User: The target is small ribosomal subunit protein eS24 from the TACK group, possibly one domain of it: MNILSMEKRENKLLNRVEVIARVGFPGGTPKRAEIREEISKRLGKPVDLVFIRKIITEYGKREALVTATVYNRKEDALKFEPAHIIKRNEKGKEESK

The starting antibody Fv, numbered sequentially along each chain, is: VH: EVQLVESGGGLVQPGGSLRLSCAASGFDSYFYLFSWVRQAPGKGLEWVASILTFDGGKDYADSVKGRFTISADTSKNTAYLQMNSLRAEDTAVYYCARDNVVFDLNMLWGQGTLVTVSS VL: DIQMTQSPSSLSASVGDRVTITCRASQDAGDDYAWYQQKPGKAPKLLIYSEGGLKSGVPSRFSGSGSGTDFTLTISSLQPEDFATYYCQQELFIIWTFGQGTKVEIK

The two are predicted to dock like this:
Amino acid sequence: MNILSMEKRENKLLNRVEVIARVGFPGGTPKRAEIREEISKRLGKPVDLVFIRKIITEYGKREALVTATVYNRKEDALKFEPAHIIKRNEKGKEESK
Amino acid sequence: EVQLVESGGGLVQPGGSLRLSCAASGFDSYFYLFSWVRQAPGKGLEWVASILTFDGGKDYADSVKGRFTISADTSKNTAYLQMNSLRAEDTAVYYCARDNVVFDLNMLWGQGTLVTVSS
Amino acid sequence: DIQMTQSPSSLSASVGDRVTITCRASQDAGDDYAWYQQKPGKAPKLLIYSEGGLKSGVPSRFSGSGSGTDFTLTISSLQPEDFATYYCQQELFIIWTFGQGTKVEIK
């Protein structure tokens, strides 16, 4: 899969980077964990600091819109990231999703 | 809860044009999806068009494709719907909705603006 | 395209009744569905999103369930203020599809 475009915005109040990206894939929709790893690689951040928020496929284009939050420090992620998002990203890791 | 304000509705003859505006109060730097949804008198909700402020990605309902154009001005936190070649069946209340696509669903709706297409 | 079929188109019920409204999508587009309430002359109001999440300020008597192509909205104990029309909605990327609506009348 490829990141086709990416925009980043710093949120200084929450000490995080907010990411929206368009990704392309040759086969079926990628798993959350695969997208998380690709964003981690692209931004040069540990995967533990990357939290996928939404994965929305674009009808008929083999593309998806992905939104994510990226922290510099784990304690900020634990403080500001919603618990259900943390679980969703851990659950995908555990289930190899 | 902050609401959106639609404007630009009115009475127009078939074949005419109108431009709707949807303004959000306040400034922010988030990414949004703006959507137009219409409701004809006594009928249900019908999606019309959406635009993603991230990259200008947009799409339209088949019933309006080629006649309507959605656009956004992020510096004014405003979306627009240019409606051309209007038909009687376009008569509806037009609602604007805005979703913050980075966070879990955070939807705002305006109160609607009436468009009447009649001879 | 996804088509949404909502059932019933209308119903009458008494205060305190349990009411269930169903919605069927023509294809599975994931868990991105929502339920809206609309009262005459007002904009739609979001009640339920995603995996049955309640919008802040929505009474707990409202609940959503379902997966794949079948979704339900349940009102556990109907109140007089619940007289409204209810719409299901599914989102596929930036395309929205609504059900045709269910009018709920209080006896």
């Amino acid at each position: 899969m490829n990141i086709l475009s990416m925009e980043k915005r710093e949120n200084k109040l929450l000490n995080r980077v907010e990411v929206i990206a368009r990704v392309g894939f040759p086969g079926g929709t990628p798993k959350r964990a695969e997208i998380r790893e690709e964003i981690s690689k692209r931004l040069g951040k540990p995967v533990d600091l990357v939290f996928i928020r939404k994965i929305i496929t674009e009808y008929g284009k083999r593309e998806a819109l992905v939104t994510a939050t990226v922290y510099n420090r784990k304690e900020d992620a634990l403080k500001f990231e919603p618990a259900h998002i943390i679980k969703r990203n851990e659950k995908g890791k555990e289930e190899s999703k | 809860e902050v609401q959106l304000v639609e404007s630009g509705g009115g009475l127009v003859q078939p074949g005419g044009s109108l431009r709707l505006s949807c303004a959000a109060s306040g400034f922010d730097s988030y990414f949004y999806l703006f959507s137009w949804v219409r409701q004809a008198p006594g009928k249900g909700l019908e999606w019309v068009a959406s635009i993603l402020t991230f990259d200008g990605g947009k799409d339209y309902a088949d019933s309006v494709k080629g006649r309507f154009t959605i656009s956004a001005d992020t510096s004014k936190n405003t979306a627009y719907l240019q409606m051309n070649s209007l038909r009687a069946e376009d008569t509806a209340v037009y609602y604007c909705a805005r979703d913050n696509v980075v966070f879990d669903l955070n939807m705002l709706w305006g109160q609607g603006t009436l468009v009447t297409v009649s001879s | 395209d996804i088509q949404m079929t909502q059932s019933p188109s209308s119903l009458s019920a008494s205060v305190g009744d349990r009411v269930t409204i169903t919605c069927r999508a023509s294809q599975d587009a994931g868990d991105d569905y929502a339920w809206y309430q609309q009262k005459p002359g007002k904009a739609p109001k979001l009640l339920i999103y995603s995996e049955g999440g309640l919008k802040s300020g929505v009474p707990s008597r409202f609940s959503g369930s379902g997966s794949g192509t079948d979704f339900t909205l349940t009102i556990s104990s109907l109140q007089p203020e619940d007289f409204a029309t209810y719409y299901c909605q599914q989102e596929l990327f930036i395309i929205w599809t609504f059900g045709q609506g269910t009018k709920v009348e209080i006896k």

Reply: All structures and binding effects here come from prediction, not measurement.

User: I only have budget for variants that improve binding. Does VH L to D at position 52, N to R at 100 and L to V at 105 qualify?

Reply: It doesn't; predicted binding goes down. Originally VH L52 rests against target L65, VH N100 grazes target K54, and VH L105 has no stable contact. The variant cannot be placed reliably, so contacts cannot explain the drop. The start remains the running best.

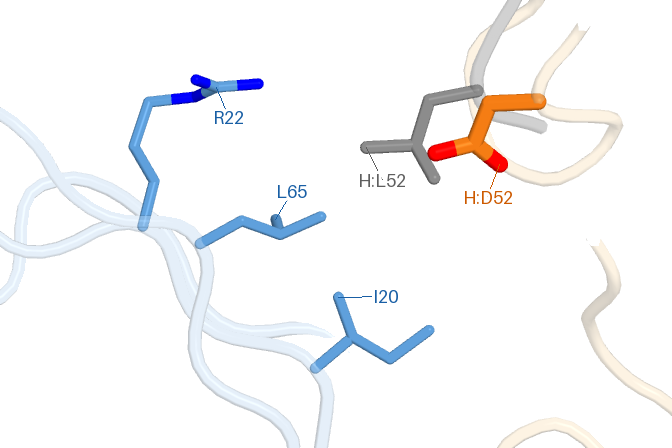
VH L to D at position 52 near target I20, R22 and L65, with the old side chain gray, the new orange and the target blue. Each close-up shows one of several predicted models, with close polar atoms joined by dashes; only those that persist from model to model count as bonds in the text.

User: What happens with VH Y to G at position 30, VH F to W at 31 and VL F to S at 93?

Reply: Predicted binding rises sharply, making this the running best. VH W31 keeps phenylalanine's contacts with target E7, R9 and I20 and adds E18 and V19, while VH position 30 stays peripheral. VL S93 trades target I56, E58 and L65 for T57 and Y59. VH V101 picks up target I56, and VL I94 pairs backbones with target T57. The broader ring plausibly covers the strands better, though no change is isolated.

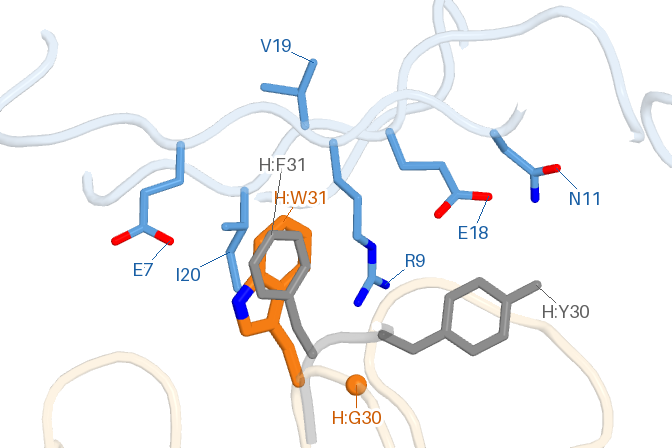
VH F to W at position 31 and Y to G at 30, with target E7, R9, N11, E18, V19 and I20.

User: Does VH V to D at position 101 with VL I to Q at 94 weaken the interaction?

Reply: Yes, greatly, in the prediction. VH D101 forms a salt bridge with target R9, giving up packing on I56 and T67 and a backbone hydrogen bond to T67. VL Q94 loses the bond to target T57, and the binder shifts. Charge probably suits the valine's site poorly.

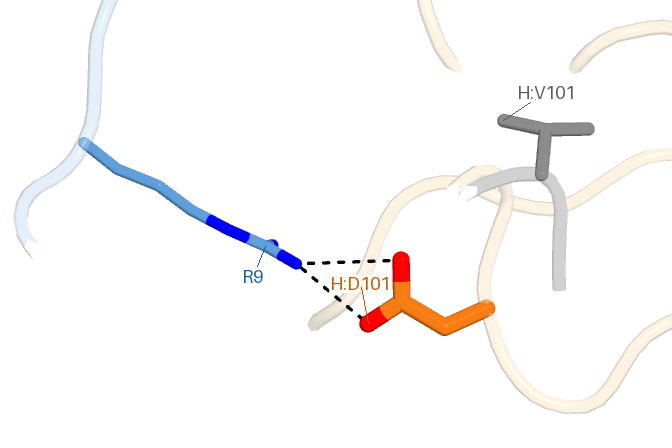
VH V to D at position 101 near target R9, with the old binder overlaid on the new pose.

User: Does VH G to E at position 30 with W to R at 31 qualify for my budget?

Reply: It doesn't; predicted binding falls steeply. VH E30 finds no lasting partner. VH R31 pairs with target E7 but loses E18 and V19 and sits near positive R9. Lost ring packing and repulsion may outweigh the new salt bridge.

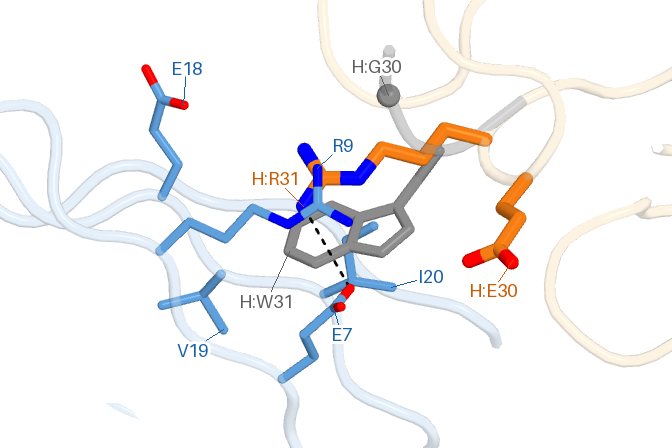
VH W to R at position 31 and G to E at 30, with target E7, R9, E18, V19 and I20.

User: What happens with VH D to W at position 55 and VL E to Q at 51?

Reply: Binding is expected to drop sharply. VH W55 lies against target I20, R22 and L65, which apparently cannot replace aspartate's salt bridge to R22. VL position 51 only skims the target before and after.

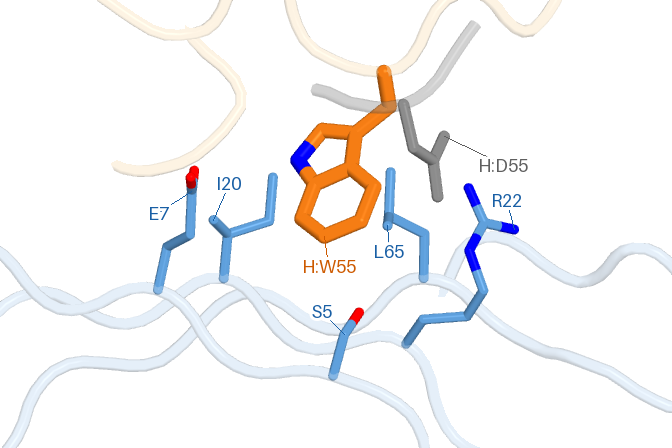
VH D to W at position 55, with target S5, E7, I20, R22 and L65.

User: Does VL D to S at position 31, S to R at 50 and I to R at 94 weaken the interaction?

Reply: Yes, the modelled interaction is much weaker. VL S31 loses a salt bridge to target K91, and VL R50 a hydrogen bond to target R88. VL R94 pairs with target E58 but drops the T57 backbone bond. A more positive VL probably suits this basic helix poorly.

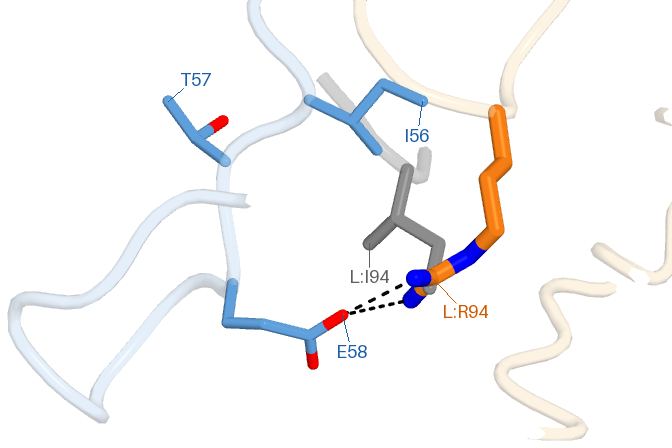
VL I to R at position 94, with target I56, T57 and E58.

User: Does VL L to M at position 92 with S to D at 93 qualify as an improvement?

Reply: It doesn't; predicted binding is about flat, so the running best stands. VL M92 gains a backbone bond to target T57, while VL D93 exchanges packing on target T57 and Y59 for a hydrogen bond to T57. Gains and losses may cancel.

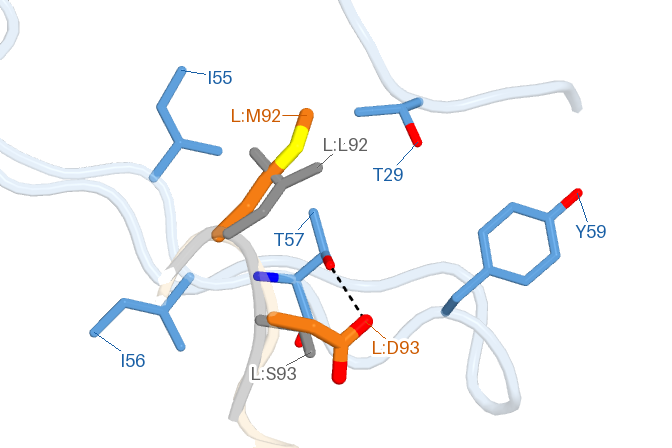
VL L to M at position 92 and S to D at 93, with target T29, I55, I56, T57 and Y59.

User: What happens with VH F to W at position 54, VL D to Q at 31 and VL S to T at 93?

Reply: Computed binding goes far down. VH W54 keeps target I20 and L65 but loses E7. VL Q31 gives up the target K91 salt bridge, and VL T93 makes only glancing contact. Hydrogen bonds to target R88 and T57 also vanish, so several losses may contribute.

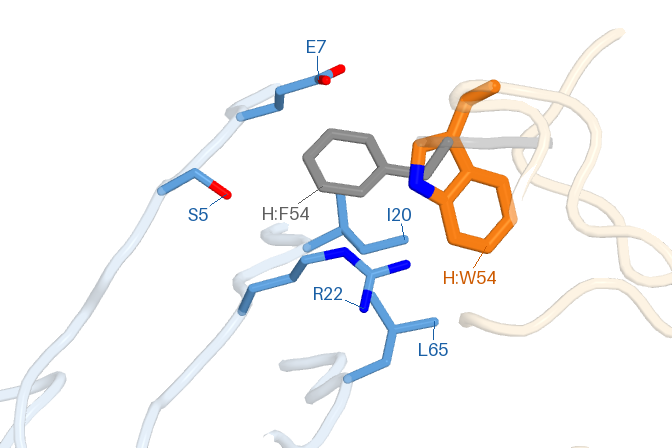
VH F to W at position 54, with target S5, E7, I20, R22 and L65.

User: Does VH V to I at position 102 with VL G to V at 53 weaken the interaction?

Reply: No, it is predicted to tighten, and this becomes the running best. VH I102 keeps valine's contacts with target E18, T67 and R53 and adds A68. VL V53 reaches target H84, where glycine had no stable contact, and VL E51 gains a salt bridge to target R88. Both larger side chains plausibly fill spare room.

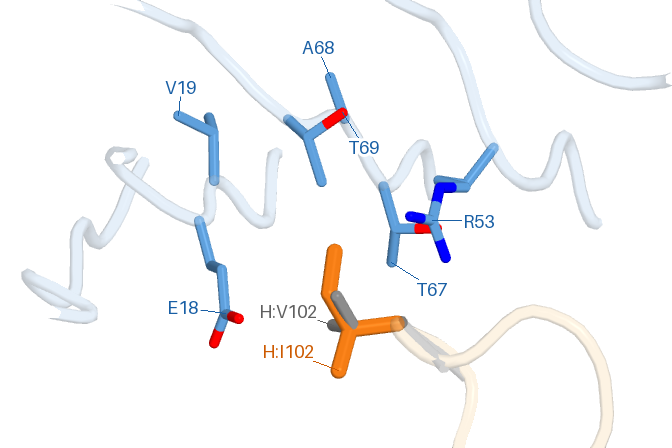
VH V to I at position 102, with target E18, V19, R53, T67, A68 and T69.

User: Is VH F to A at position 103 with VL L to H at 92 worth my budget?

Reply: It is; predicted binding goes up, and both changes join the running best. VH F103 only brushes target R53 and K54, so its ring seems dispensable. VL H92 turns leucine's faint contact into backbone hydrogen bonding with target T57. VL E51 also gains a salt bridge to target K91, though VL S50 loses its bond to target R88.

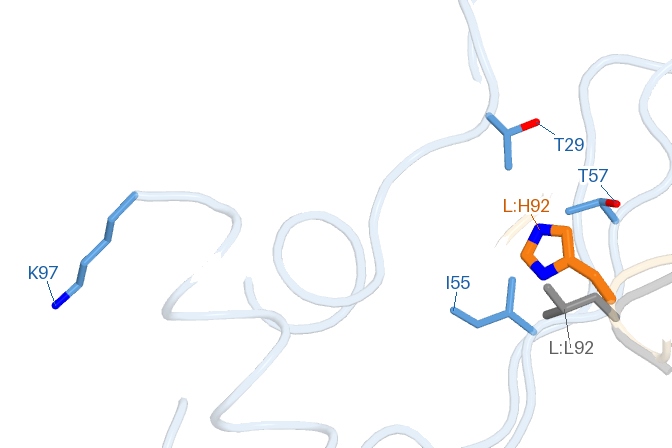
VL L to H at position 92, with target T29, I55, T57 and K97.

User: What happens with VH L to V at position 52, G to D at 57 and D to L at 104?

Reply: Binding is expected to go down. VH V52 no longer reaches target I56. VH D57 forms salt bridges with target R22 and K61 but approaches negative E58. VH L104 leaves target P82 and H84 for R53, K54 and I85, losing a possibly useful hydrogen bond to H84.

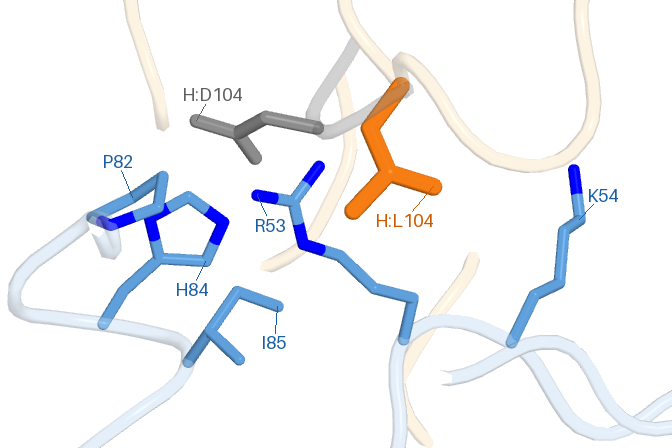
VH D to L at position 104, with target R53, K54, P82, H84 and I85.

User: Does VH V to L at position 101, with VL E to D at 91 and I to F at 94, weaken the interaction?

Reply: Yes, it weakens in the prediction. VH L101 keeps its backbone bond but loses packing on target I56 and T67, suggesting valine's shape fits better. VL F94 covers more surface but loses the backbone bond to target T57. VL position 91 stays unengaged.

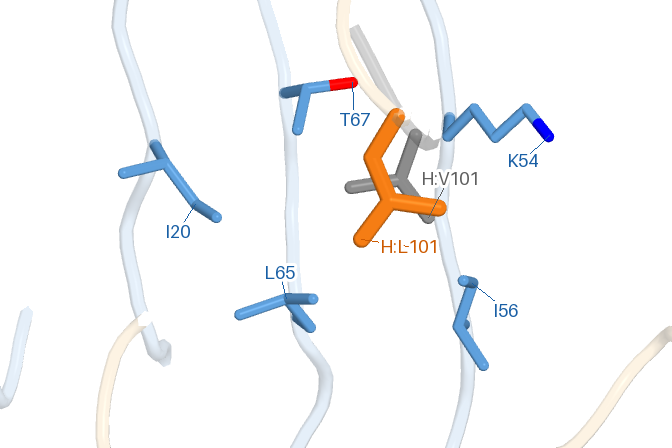
VH V to L at position 101, with target I20, K54, I56, L65 and T67.

User: Does VH K to T at position 58 with D to S at 104 qualify for my budget?

Reply: It doesn't; modelled binding goes down. VH T58 loses a faint contact with target E58. VH S104 keeps target P82 and adds I85 but, like leucine, loses H84, which may explain the decline.

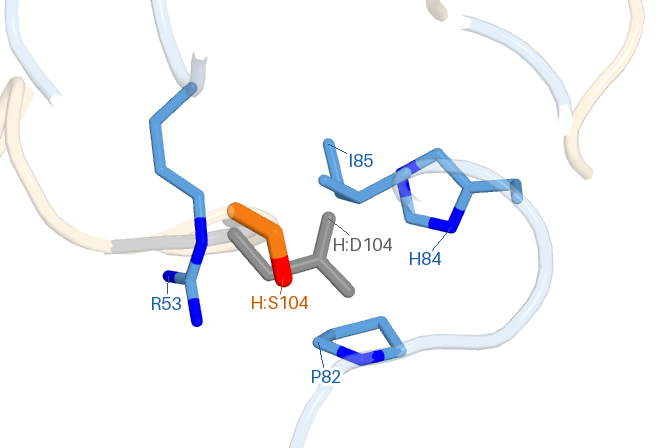
VH D to S at position 104, with target R53, P82, H84 and I85.

User: What happens with VH D to N at position 55 and VL D to Y at 31?

Reply: Predicted binding falls. Neutral VH N55 cannot keep the salt bridge to target R22. VL Y31 leans on target R88, which aspartate only grazes, while VL D32 loses its salt bridge to that arginine. The missing charge pairs probably matter.

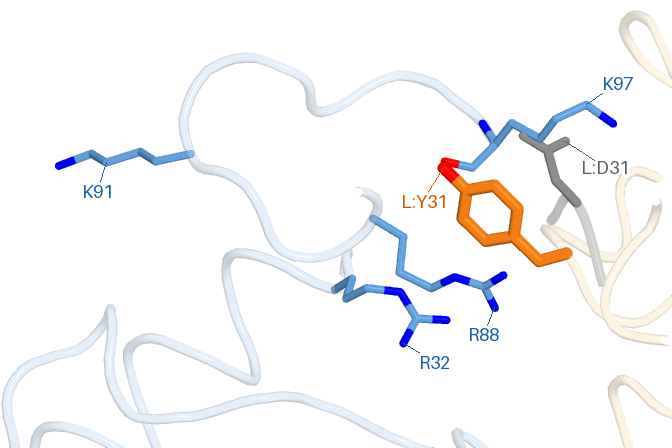
VL D to Y at position 31, with target R32, R88, K91 and K97.

User: Does VH L to Q at position 33 with D to T at 55 weaken the interaction?

Reply: Yes, the predicted loss is large. VH T55 swaps the target R22 salt bridge for contact with L65, while VH Q33, previously unengaged, just brushes target K54. VH L52 and F54 both lose target L65, suggesting a disturbed loop.

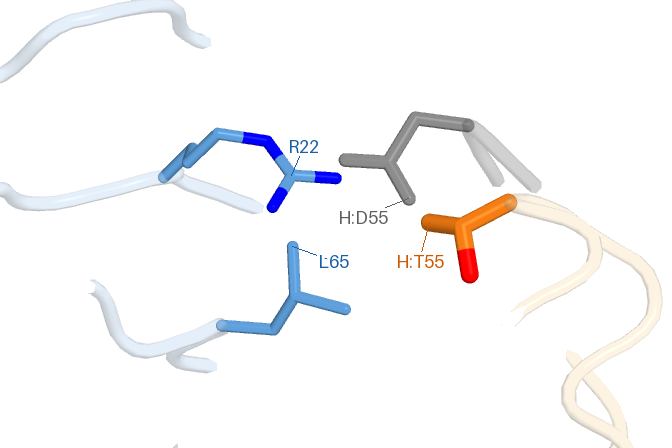
VH D to T at position 55, with target R22 and L65.

User: Which design is best overall, and what does this target want?

Reply: The best carries VH G30, W31, I102 and A103 with VL V53, H92 and S93, and is predicted to bind far better than the start, with a confidently modelled interface: VH: EVQLVESGGGLVQPGGSLRLSCAASGFDSGWYLFSWVRQAPGKGLEWVASILTFDGGKDYADSVKGRFTISADTSKNTAYLQMNSLRAEDTAVYYCARDNVIADLNMLWGQGTLVTVSS VL: DIQMTQSPSSLSASVGDRVTITCRASQDAGDDYAWYQQKPGKAPKLLIYSEGVLKSGVPSRFSGSGSGTDFTLTISSLQPEDFATYYCQQEHSIIWTFGQGTKVEIK

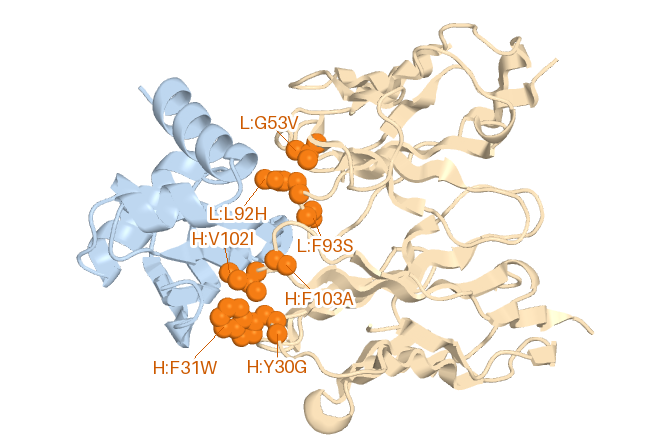
The final complex, with the target pale blue, the binder pale orange and side chains that differ from the start as orange spheres.

Because changes come in groups, individual preferences are inferences. On the target's strands, the predictions favor well-fitted nonpolar side chains: aromatic VH W31 and F54 around target I20, and aliphatic VH L52, V101 and I102 across target I56, L65, T67 and A68. They also favor backbone hydrogen bonds from VH V101 and I102 to target T67 and R53, and from VL H92 and I94 to target T57.

Basic target residues favor acidic partners: VH D55 for R22, VH D99 for K54, VL D32 and E51 for R88, and VL E51 for K91. Target H84 takes a hydrogen bond from VH D104 and packing from VL V53.

The predictions argue against adding charge at VH 31 or 101, removing the aspartates at VH 55 or 104, placing positive charge near target R88, or trading VL I94's backbone bond for more side-chain contact.